The target is a DUF6673 domain-containing protein, and the surface the binder covers is mostly helical, with hydrophobic side chains in the middle and charged ones around the rim. The binder is a 92-residue minibinder that lays its first and fourth helices across this surface. Every structure and outcome here comes from computation, and none rests on a binding measurement.

Target sequence: MFIWNKEKYPFSILDADTMDKFNAEFVKMLGSLADYEKENSVDGKIYGKGIKEECKIIDAFFNEVLGEGVAEKMFGETYNLADRTSAVKKIYNLTERQLQEEKAKIKEIAKMATGDDKK

Starting binder sequence: SSDEISEAIKVLAKVFENPGGFSEEKEKLLERALELIKEAEKDPELEKMKDKIEELAKELEEIIKAARKGDYSEVIIELPDLAFALIRILAN

Predicted structure:
């Protein structure tokens, strides 16, 4: 479960389709942000239009990974880039946590078999 | 040029492509990203951002060092912040 502002969204990186979607969309999101800044930087300045466009790029990521309309539920009608980057960090940390928890289960199962700690 | 920073972001993005533990592939990607950031550190077009670029290179060096010591799961949460900081350099 991914939790944002006390709302729960189904998410498991251990699901094969979810893993593939997350990997592809995360790479696409970061690349799109970099491409936007490189193509739209004028005298090295960013304006509110640029913040809005970057928010939309991140919103597309959440909609692809968590489901249609999810970004609107998460962020409402605001264009706060800091909120979006914080949410990206949180879901990334969840992927690492889910993988570590599964690794711990496999290790525990191996210990139950014969008490063999060699794995 | 800003091309070094843009490429570093794309290389770091590939680290996120396969969530999980540390690997030889992830180490090579992190080292390549560090190389690009260090090239950007020397780029006269990025002179006004040099101090920030130096800070980010140092942060990535420490992440790689910690990952090699087995602390990857503790330091990996810093990589999204690093990627977003690099995106902000492109904005300047």
């Amino acid at each position: 479960m991914f939790i944002w502002n006390k709302e729960k969204y189904p998410f498991s990186i251990l699901d094969a389709d979810t893993m593939d979607k997350f990997n592809a969309e995360f790479v696409k999101m970061l690349g799109s942000l970099a491409d936007y800044e490189k193509e739209n930087s004028v005298d090295g300045k960013i304006y509110g239009k640029g913040i809005k466009e970057e928010c939309k790029i991140i919103d597309a990521f959440f909609n692809e990974v968590l489901g249609e309309g999810v970004a609107e539920k998460m962020f409402g009608e605001t264009y706060n880039l800091a909120d979006r980057t914080s949410a990206v960090k949180k879901i990334y940390n969840l992927t690492e946590r889910q993988l570590q928890e599964e690794k711990a289960k496999i290790k525990e199962i191996a210990k139950m078999a014969t008490g063999d700690d060699k794995k | 040029s800003s091309d070094e920073i843009s490429e570093a972001i794309k290389v770091l993005a590939k680290v996120f492509e396969n969530p999980g533990g540390f690997s030889e592939e992830k180490e090579k990607l992190l080292e390549r990203a560090l190389e690009l950031i260090k090239e950007a550190e020397k780029d006269p077009e990025l002179e006004k951002m040099k101090d920030k670029i130096e800070e980010l290179a140092k942060e990535l060096e420490e992440i790689i060092k910690a990952a090699r010591k087995g602390d990857y799961s503790e330091v990996i949460i810093e990589l999204p912040d690093l990627a977003f900081a690099l995106i902000r350099i492109l904005a300047n």

At the start, the binder's Ala13, Phe16, Ala83 and Phe84 surround the target's Leu30. Salt bridges link the binder's Asp81 to the target's Lys89 and the binder's Arg88 to the target's Glu37. Each design carries substitutions in the binder and is compared with the reference, meaning the best design so far.

Problem: Design 1 has glycine in place of Ala91, at the end of helix 4. How does it fare?

Solution: The substitution is predicted to be tolerated, without gain, and is not kept. Alanine's methyl group rests on the target's Ile46, whereas glycine forms a backbone hydrogen bond to the target's Glu37. The two contacts may be of similar worth.

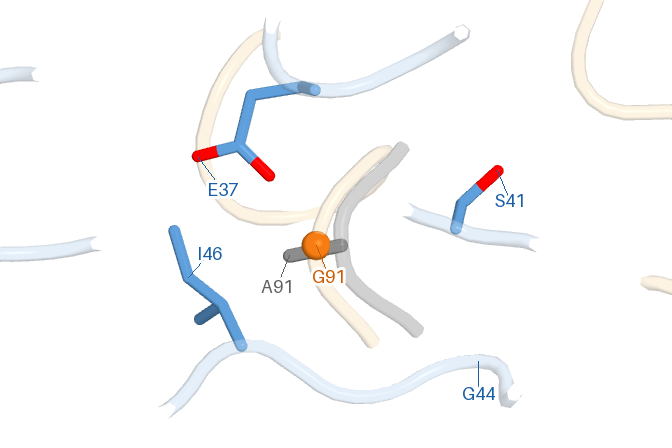
Glycine in place of Ala91 near the target's Glu37, Ser41, Gly44 and Ile46, with the old side chain gray, the new orange and target residues blue. Here and below, any dashes link polar atoms that lie close in one sampled model; the text counts only contacts that most of the models share.

Problem: What does serine in place of Ala83, in helix 4, do in design 2?

Solution: It ranks level with the reference, which stays. Both small side chains lie against the target's Leu30, and the added hydroxyl finds no hydrogen-bonding partner on the target.

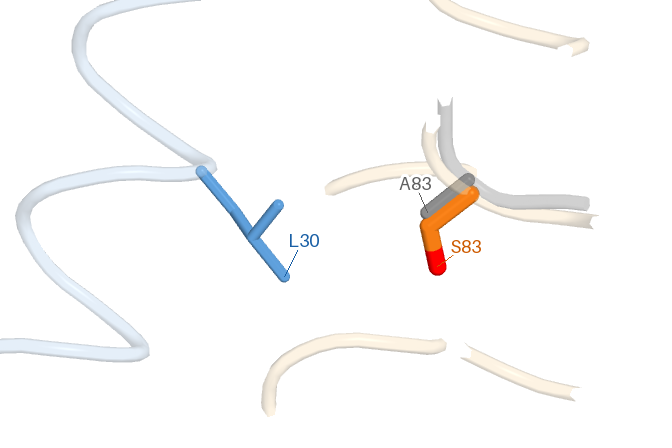
Serine in place of Ala83, beside the target's Leu30.

Problem: Design 3 puts aspartate in place of Ile77, in helix 4. What is the effect?

Solution: This is predicted to stabilize the complex, and design 3 becomes the reference. Isoleucine leans on the target's polar Asn93, while aspartate lies along the target's Lys89 and forms a salt bridge with it. An acid plausibly suits this charged rim better than a hydrocarbon does. The binder's Pro19 also gains contact with the target's Leu99.

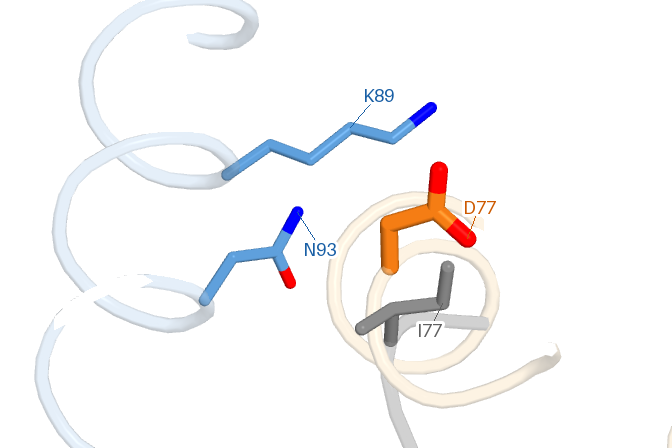
Aspartate in place of Ile77, with the target's Lys89 and Asn93.

Problem: How does design 4 rank, with valine in place of Ile9 in helix 1?

Solution: It ranks about the same and is set aside. Valine is a carbon shorter but still reaches the target's Leu30 and Ala34, as isoleucine does. The binder's Ala83 loses contact with that leucine at no evident cost.

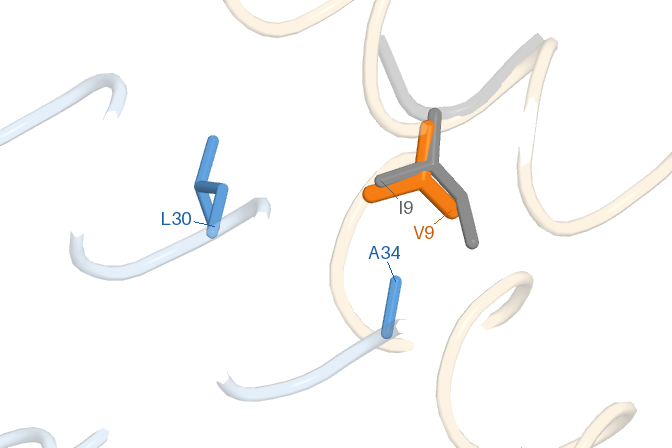
Valine in place of Ile9, facing the target's Leu30 and Ala34.

Problem: Design 5 combines isoleucine in place of Phe16, arginine in place of Glu17, leucine in place of Lys26 and glutamine in place of Asp81. What follows?

Solution: The set is predicted to be harmful and is dropped. No reliable binding arrangement emerges, so the new contacts are unknown. In the reference, Phe16 meets the target's Phe26, Leu30 and Tyr92, and Glu17 meets its Asn23 and Val27. The binder's Lys26 and Asp81 form salt bridges with the target's Glu96 and Lys89, respectively, which neutral replacements cannot do. No single substitution can be blamed.

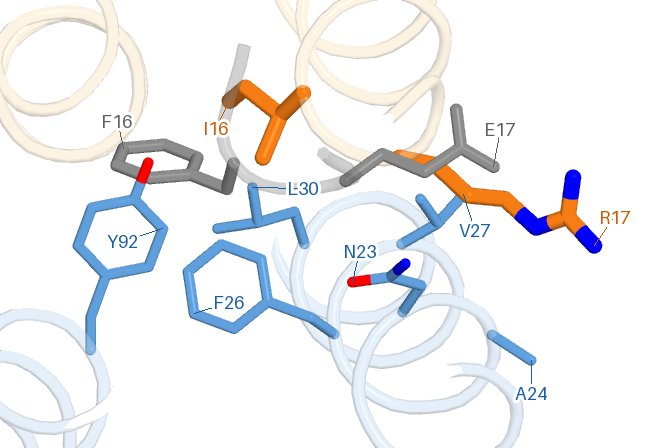
Isoleucine in place of Phe16 and arginine in place of Glu17, near the target's Asn23, Phe26, Val27, Leu30 and Tyr92.

Problem: Design 6 has glycine in place of Ala91, now alongside Asp77. How does it compare?

Solution: Here glycine is predicted to be advantageous, and it is carried forward. Alanine touches the target's Ile46 and makes a backbone hydrogen bond to its Ser41, while glycine only grazes that region. The binder's Ile87, however, gains contact with the target's Ala34 and Glu37, so the helix may settle differently. Since the same substitution is neutral in design 1, the benefit may depend on the background or reflect variation between predictions.

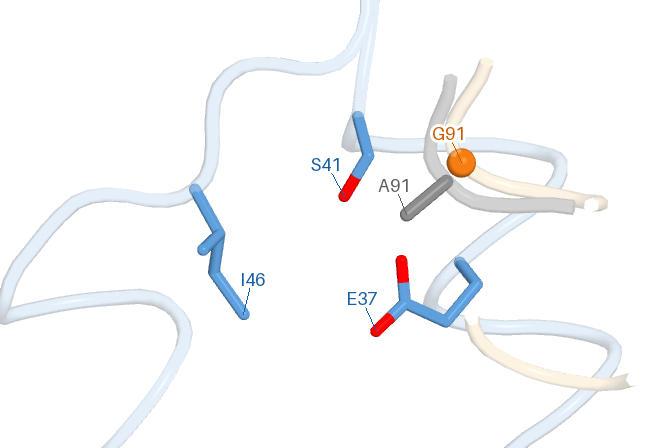
Glycine in place of Ala91, with the target's Glu37, Ser41 and Ile46.

Problem: What comes of lysine in place of Arg88, in helix 4 of design 7?

Solution: The exchange is predicted to be harmless but no improvement, so arginine stays. Either residue forms salt bridges with the target's Glu37 and Glu54, suggesting that these acids accept a long, positive side chain of either shape.

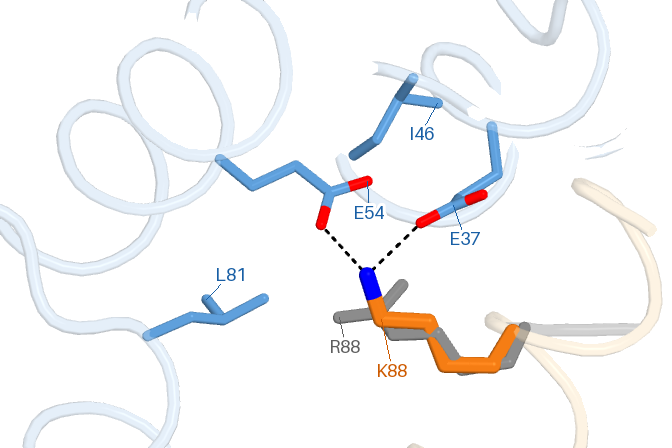
Lysine in place of Arg88, among the target's Glu37, Ile46, Glu54 and Leu81.

Problem: Design 8 carries leucine in place of Phe16, at the end of helix 1. What happens?

Solution: It ranks worse, and phenylalanine is retained. Leucine still touches the target's Phe26 and Tyr92 but no longer its Leu30. The broad aromatic ring probably fills this hollow more completely, and contacts gained along helix 4 do not make up the difference.

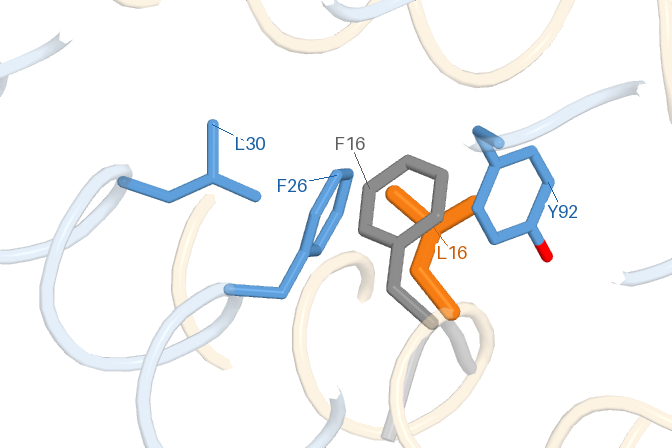
Leucine in place of Phe16, with the target's Phe26, Leu30 and Tyr92.

Problem: What is the effect in design 9 of lysine in place of Glu17, in the loop after helix 1?

Solution: It is predicted to be strongly advantageous, making design 9 the reference. Like glutamate, lysine lies against the target's Asn23 and Val27, although a backbone hydrogen bond to Asn23 disappears. Elsewhere, the binder's Lys10 gains a salt bridge to the target's Asp35, and the binder's Ala13 and Pro19 gain contact with the target's Leu30 and Glu96, respectively. Reversing the charge may help helix 1 seat itself, but the lysine's own contacts do not explain so large a gain.

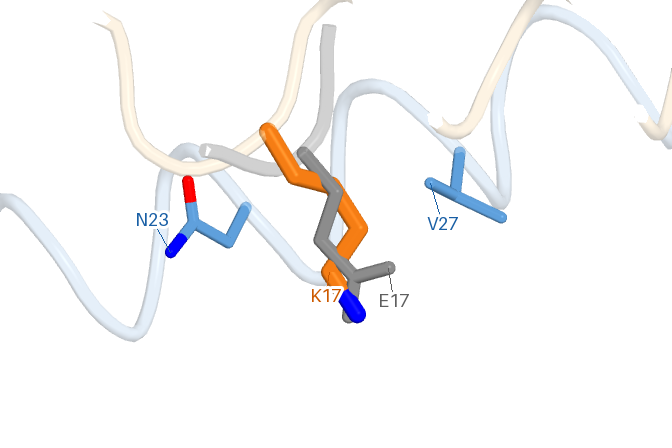
Lysine in place of Glu17, next to the target's Asn23 and Val27.

Problem: Design 10 has glycine in place of Ala13, within helix 1. How does it fare?

Solution: It is predicted to destabilize the complex severely and is discarded. Alanine's methyl group nestles against the target's Val27 and Leu30, which glycine scarcely reaches. The binder's Ile9 and Lys10 also lose their contacts with the target's Ala34 and Asp35. Glycine probably leaves a gap, and its flexibility may loosen the helix.

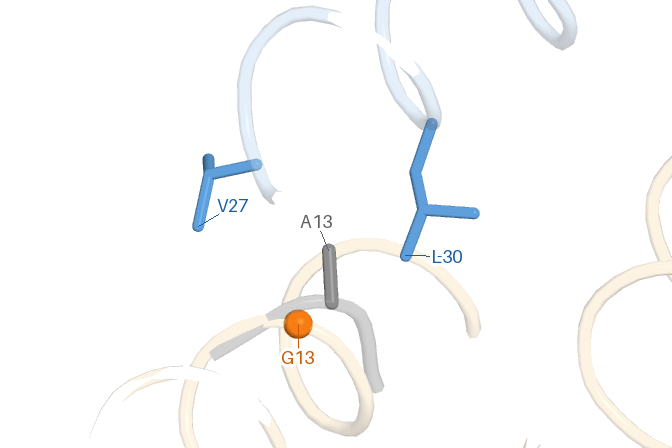
Glycine in place of Ala13, opposite the target's Val27 and Leu30.

Problem: Design 11 brings isoleucine in place of Phe16, serine in place of Gly21, lysine in place of the binder's Glu54 and alanine in place of Ile87. What is the result?

Solution: It ranks far worse and is not kept. The prediction yields no trustworthy placement on the target. In the reference, Phe16 fills its hydrophobic hollow, Gly21 makes a backbone hydrogen bond to the target's Glu96, and Ile87 lies on the target's Leu33 and Glu37. The binder's Glu54, in helix 3, has no lasting target contact. Shrinking hydrophobic side chains on both contacting helices is a plausible cause, though the effects cannot be separated.

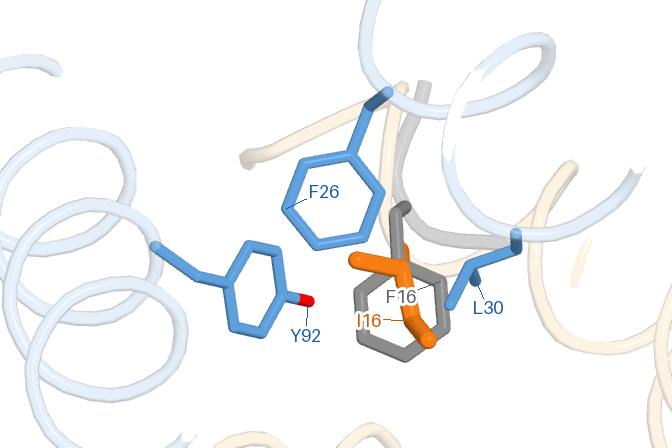
Isoleucine in place of Phe16, with the variant laid onto the earlier design's pose beside the target's Phe26, Leu30 and Tyr92.

Problem: How does aspartate in place of Ala13 affect design 12?

Solution: The substitution is predicted to be very damaging, so alanine remains. Aspartate keeps contact with the target's Val27 but loses its Leu30, and helix 1 gives up salt bridges to the target's Asp35 and Lys38. Placing a charge against hydrophobic side chains is probably costly. Together with design 10, this suggests the site favors a small nonpolar side chain.

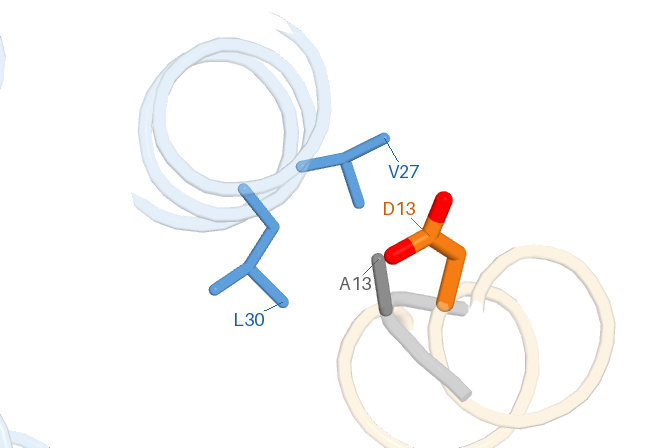
Aspartate in place of Ala13, with the target's Val27 and Leu30.

Problem: Design 13 puts valine in place of Pro80, inside helix 4. Where does it rank?

Solution: It ranks alongside the reference and is not adopted. Proline touches the target's Lys89 and Tyr92, valine only the lysine. New hydrogen bonds join the binder's Phe16 backbone to the target's Tyr92 and the binder's Asp77 to the target's Asn93, but the salt bridge from the binder's Lys10 is lost. Gains and losses seem to cancel.

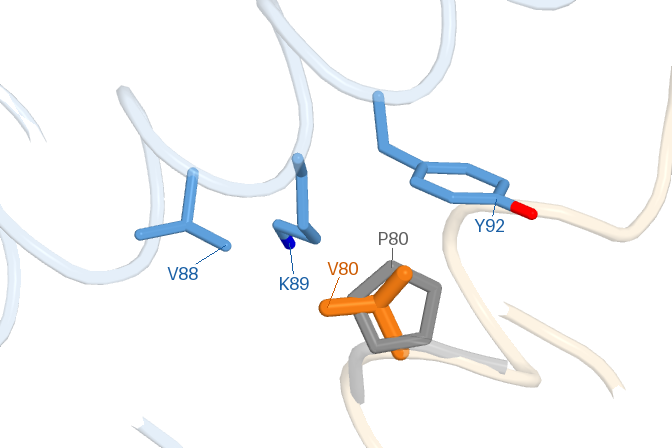
Valine in place of Pro80, near the target's Val88, Lys89 and Tyr92.

Problem: What does methionine in place of Gly20, in the loop after helix 1, do in design 14?

Solution: It is predicted to be highly harmful, and glycine stays. The glycine backbone makes hydrogen bonds to the target's Glu96 and Lys103. Methionine trades these for side-chain contact with the target's Leu99 and Lys103, while the binder's Pro19 comes away from the target's Ile13, Thr95 and Glu96. The bulky side chain appears to displace a closely fitting loop.

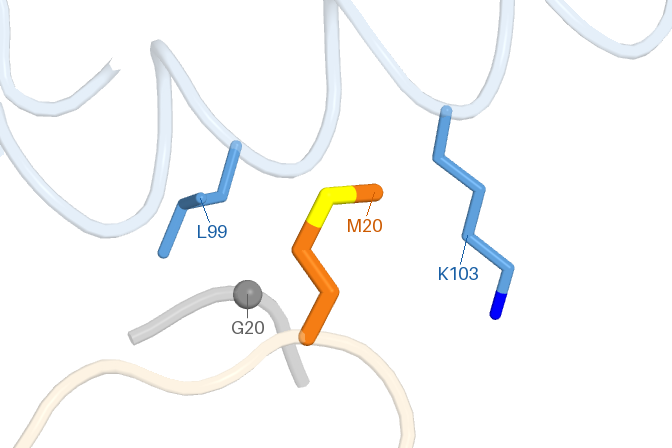
Methionine in place of Gly20, with the old binder laid onto the new pose beside the target's Leu99 and Lys103.

Problem: Design 15 has glutamine in place of Lys14, asparagine in place of Leu46, isoleucine in place of Pro80 and serine in place of Ala85. How does it compare?

Solution: The combination is predicted to be helpful, and all four substitutions enter the reference. Binder position 14 only brushes the target's Val27 before and after, and positions 46 and 85 make no lasting target contact. Isoleucine at 80 touches the target's Lys89 and Tyr92, as proline does, keeping the tyrosine contact that valine loses. The hydrogen bonds seen in design 13 return, and the binder's Pro19 gains contact with the target's Tyr92. Isoleucine may contribute, but the credit belongs to the group.

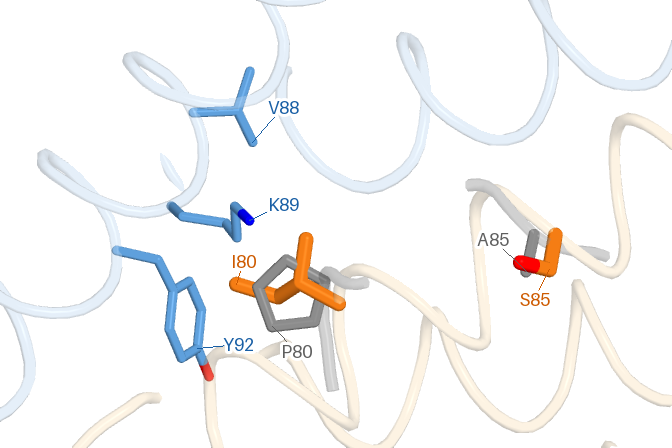
Isoleucine in place of Pro80 and serine in place of Ala85, with the target's Val88, Lys89 and Tyr92.

Problem: What follows from threonine in place of Ser6, early in helix 1 of design 16?

Solution: It is predicted to be tolerated and leaves the reference unchanged. Both residues merely skim the target's Lys38, so the extra methyl group probably has little to act on.

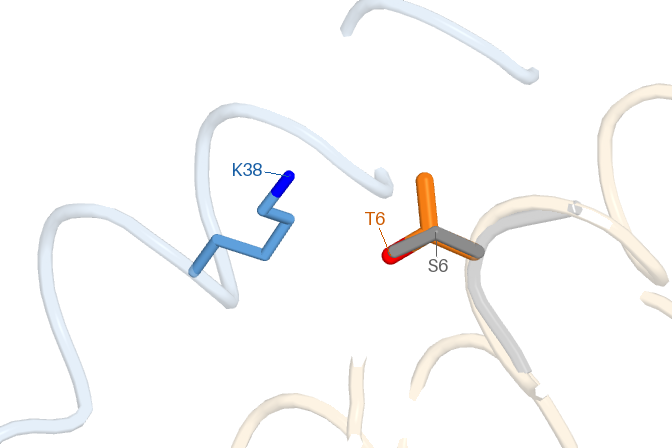
Threonine in place of Ser6, near the target's Lys38.

Problem: Design 17 joins valine in place of Ile9, isoleucine in place of Phe16, leucine in place of Pro19 and alanine in place of Gly21. What is the outcome?

Solution: It ranks much worse and is dropped. Valine, neutral in design 4, touches the target's Leu30 and Ala34. Isoleucine at 16 loses the target's Leu30, as leucine does in design 8. Leucine at 19 loses proline's contacts with the target's Thr95 and Glu96, and alanine at 21 lacks glycine's backbone hydrogen bond to that glutamate. Weaker packing and a disturbed loop may both contribute.

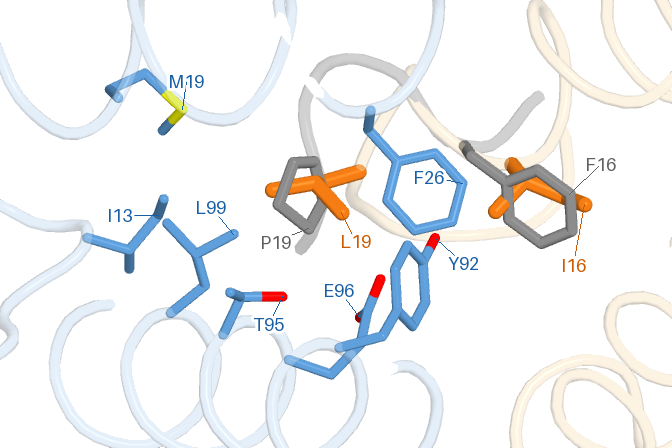
Leucine in place of Pro19 and isoleucine in place of Phe16, among the target's Ile13, Met19, Phe26, Tyr92, Thr95, Glu96 and Leu99.

Problem: How does design 18 fare, with alanine in place of the loop's Pro19?

Solution: It is predicted to destabilize the complex, so proline is kept. The proline ring fits among the target's Met19, Tyr92, Thr95, Glu96 and Leu99, a pocket that alanine hardly touches. The binder's Asn18 also loses its hydrogen bonds to the target's Asn23. Proline probably both fills the pocket and holds the loop in shape.

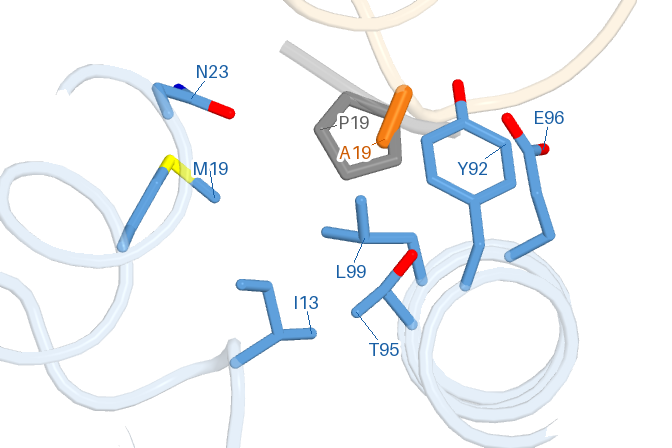
Alanine in place of Pro19, with the target's Ile13, Met19, Asn23, Tyr92, Thr95, Glu96 and Leu99.

The best overall is design 15, which ranks far above the start and has a confidently predicted interface. It carries Gln14, Lys17, Asn46, Asp77, Ile80, Ser85 and Gly91.

Final binder sequence: SSDEISEAIKVLAQVFKNPGGFSEEKEKLLERALELIKEAEKDPENEKMKDKIEELAKELEEIIKAARKGDYSEVIDELIDLAFSLIRILGN

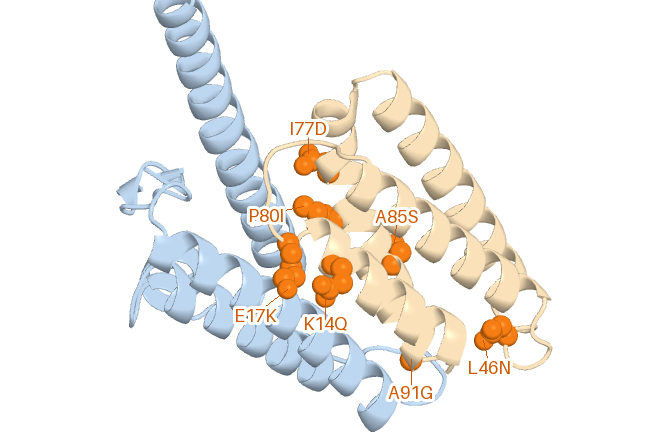
The whole final complex, with the target pale blue, the binder pale orange and side chains that differ from the start as orange spheres.

The predictions favor a binder that fits the target's hydrophobic center closely, with alanine at binder position 13 against the target's Val27 and phenylalanine at 16 among its Phe26, Leu30 and Tyr92. In the following loop, they favor lysine over glutamate at 17, proline at 19, and glycine at 20, whose backbone bonds to the target's Glu96 and Lys103. The binder's Gly21, Ile80, Asp81, Phe84 and Ile87 also carry the modelled interface, though none is tested alone.

At the rim, the predictions favor an acid at binder position 77, near the target's Lys89 and Asn93, and accept arginine or lysine at 88, opposite its Glu37 and Glu54. Binder positions 6, 9 and 83 allow the conservative changes tried, and glycine at 91 is neutral or helpful. The changes predicted to harm binding, and so to avoid, are glycine or an acid at 13, a smaller aliphatic side chain at 16, alanine at 19 and bulk at 20.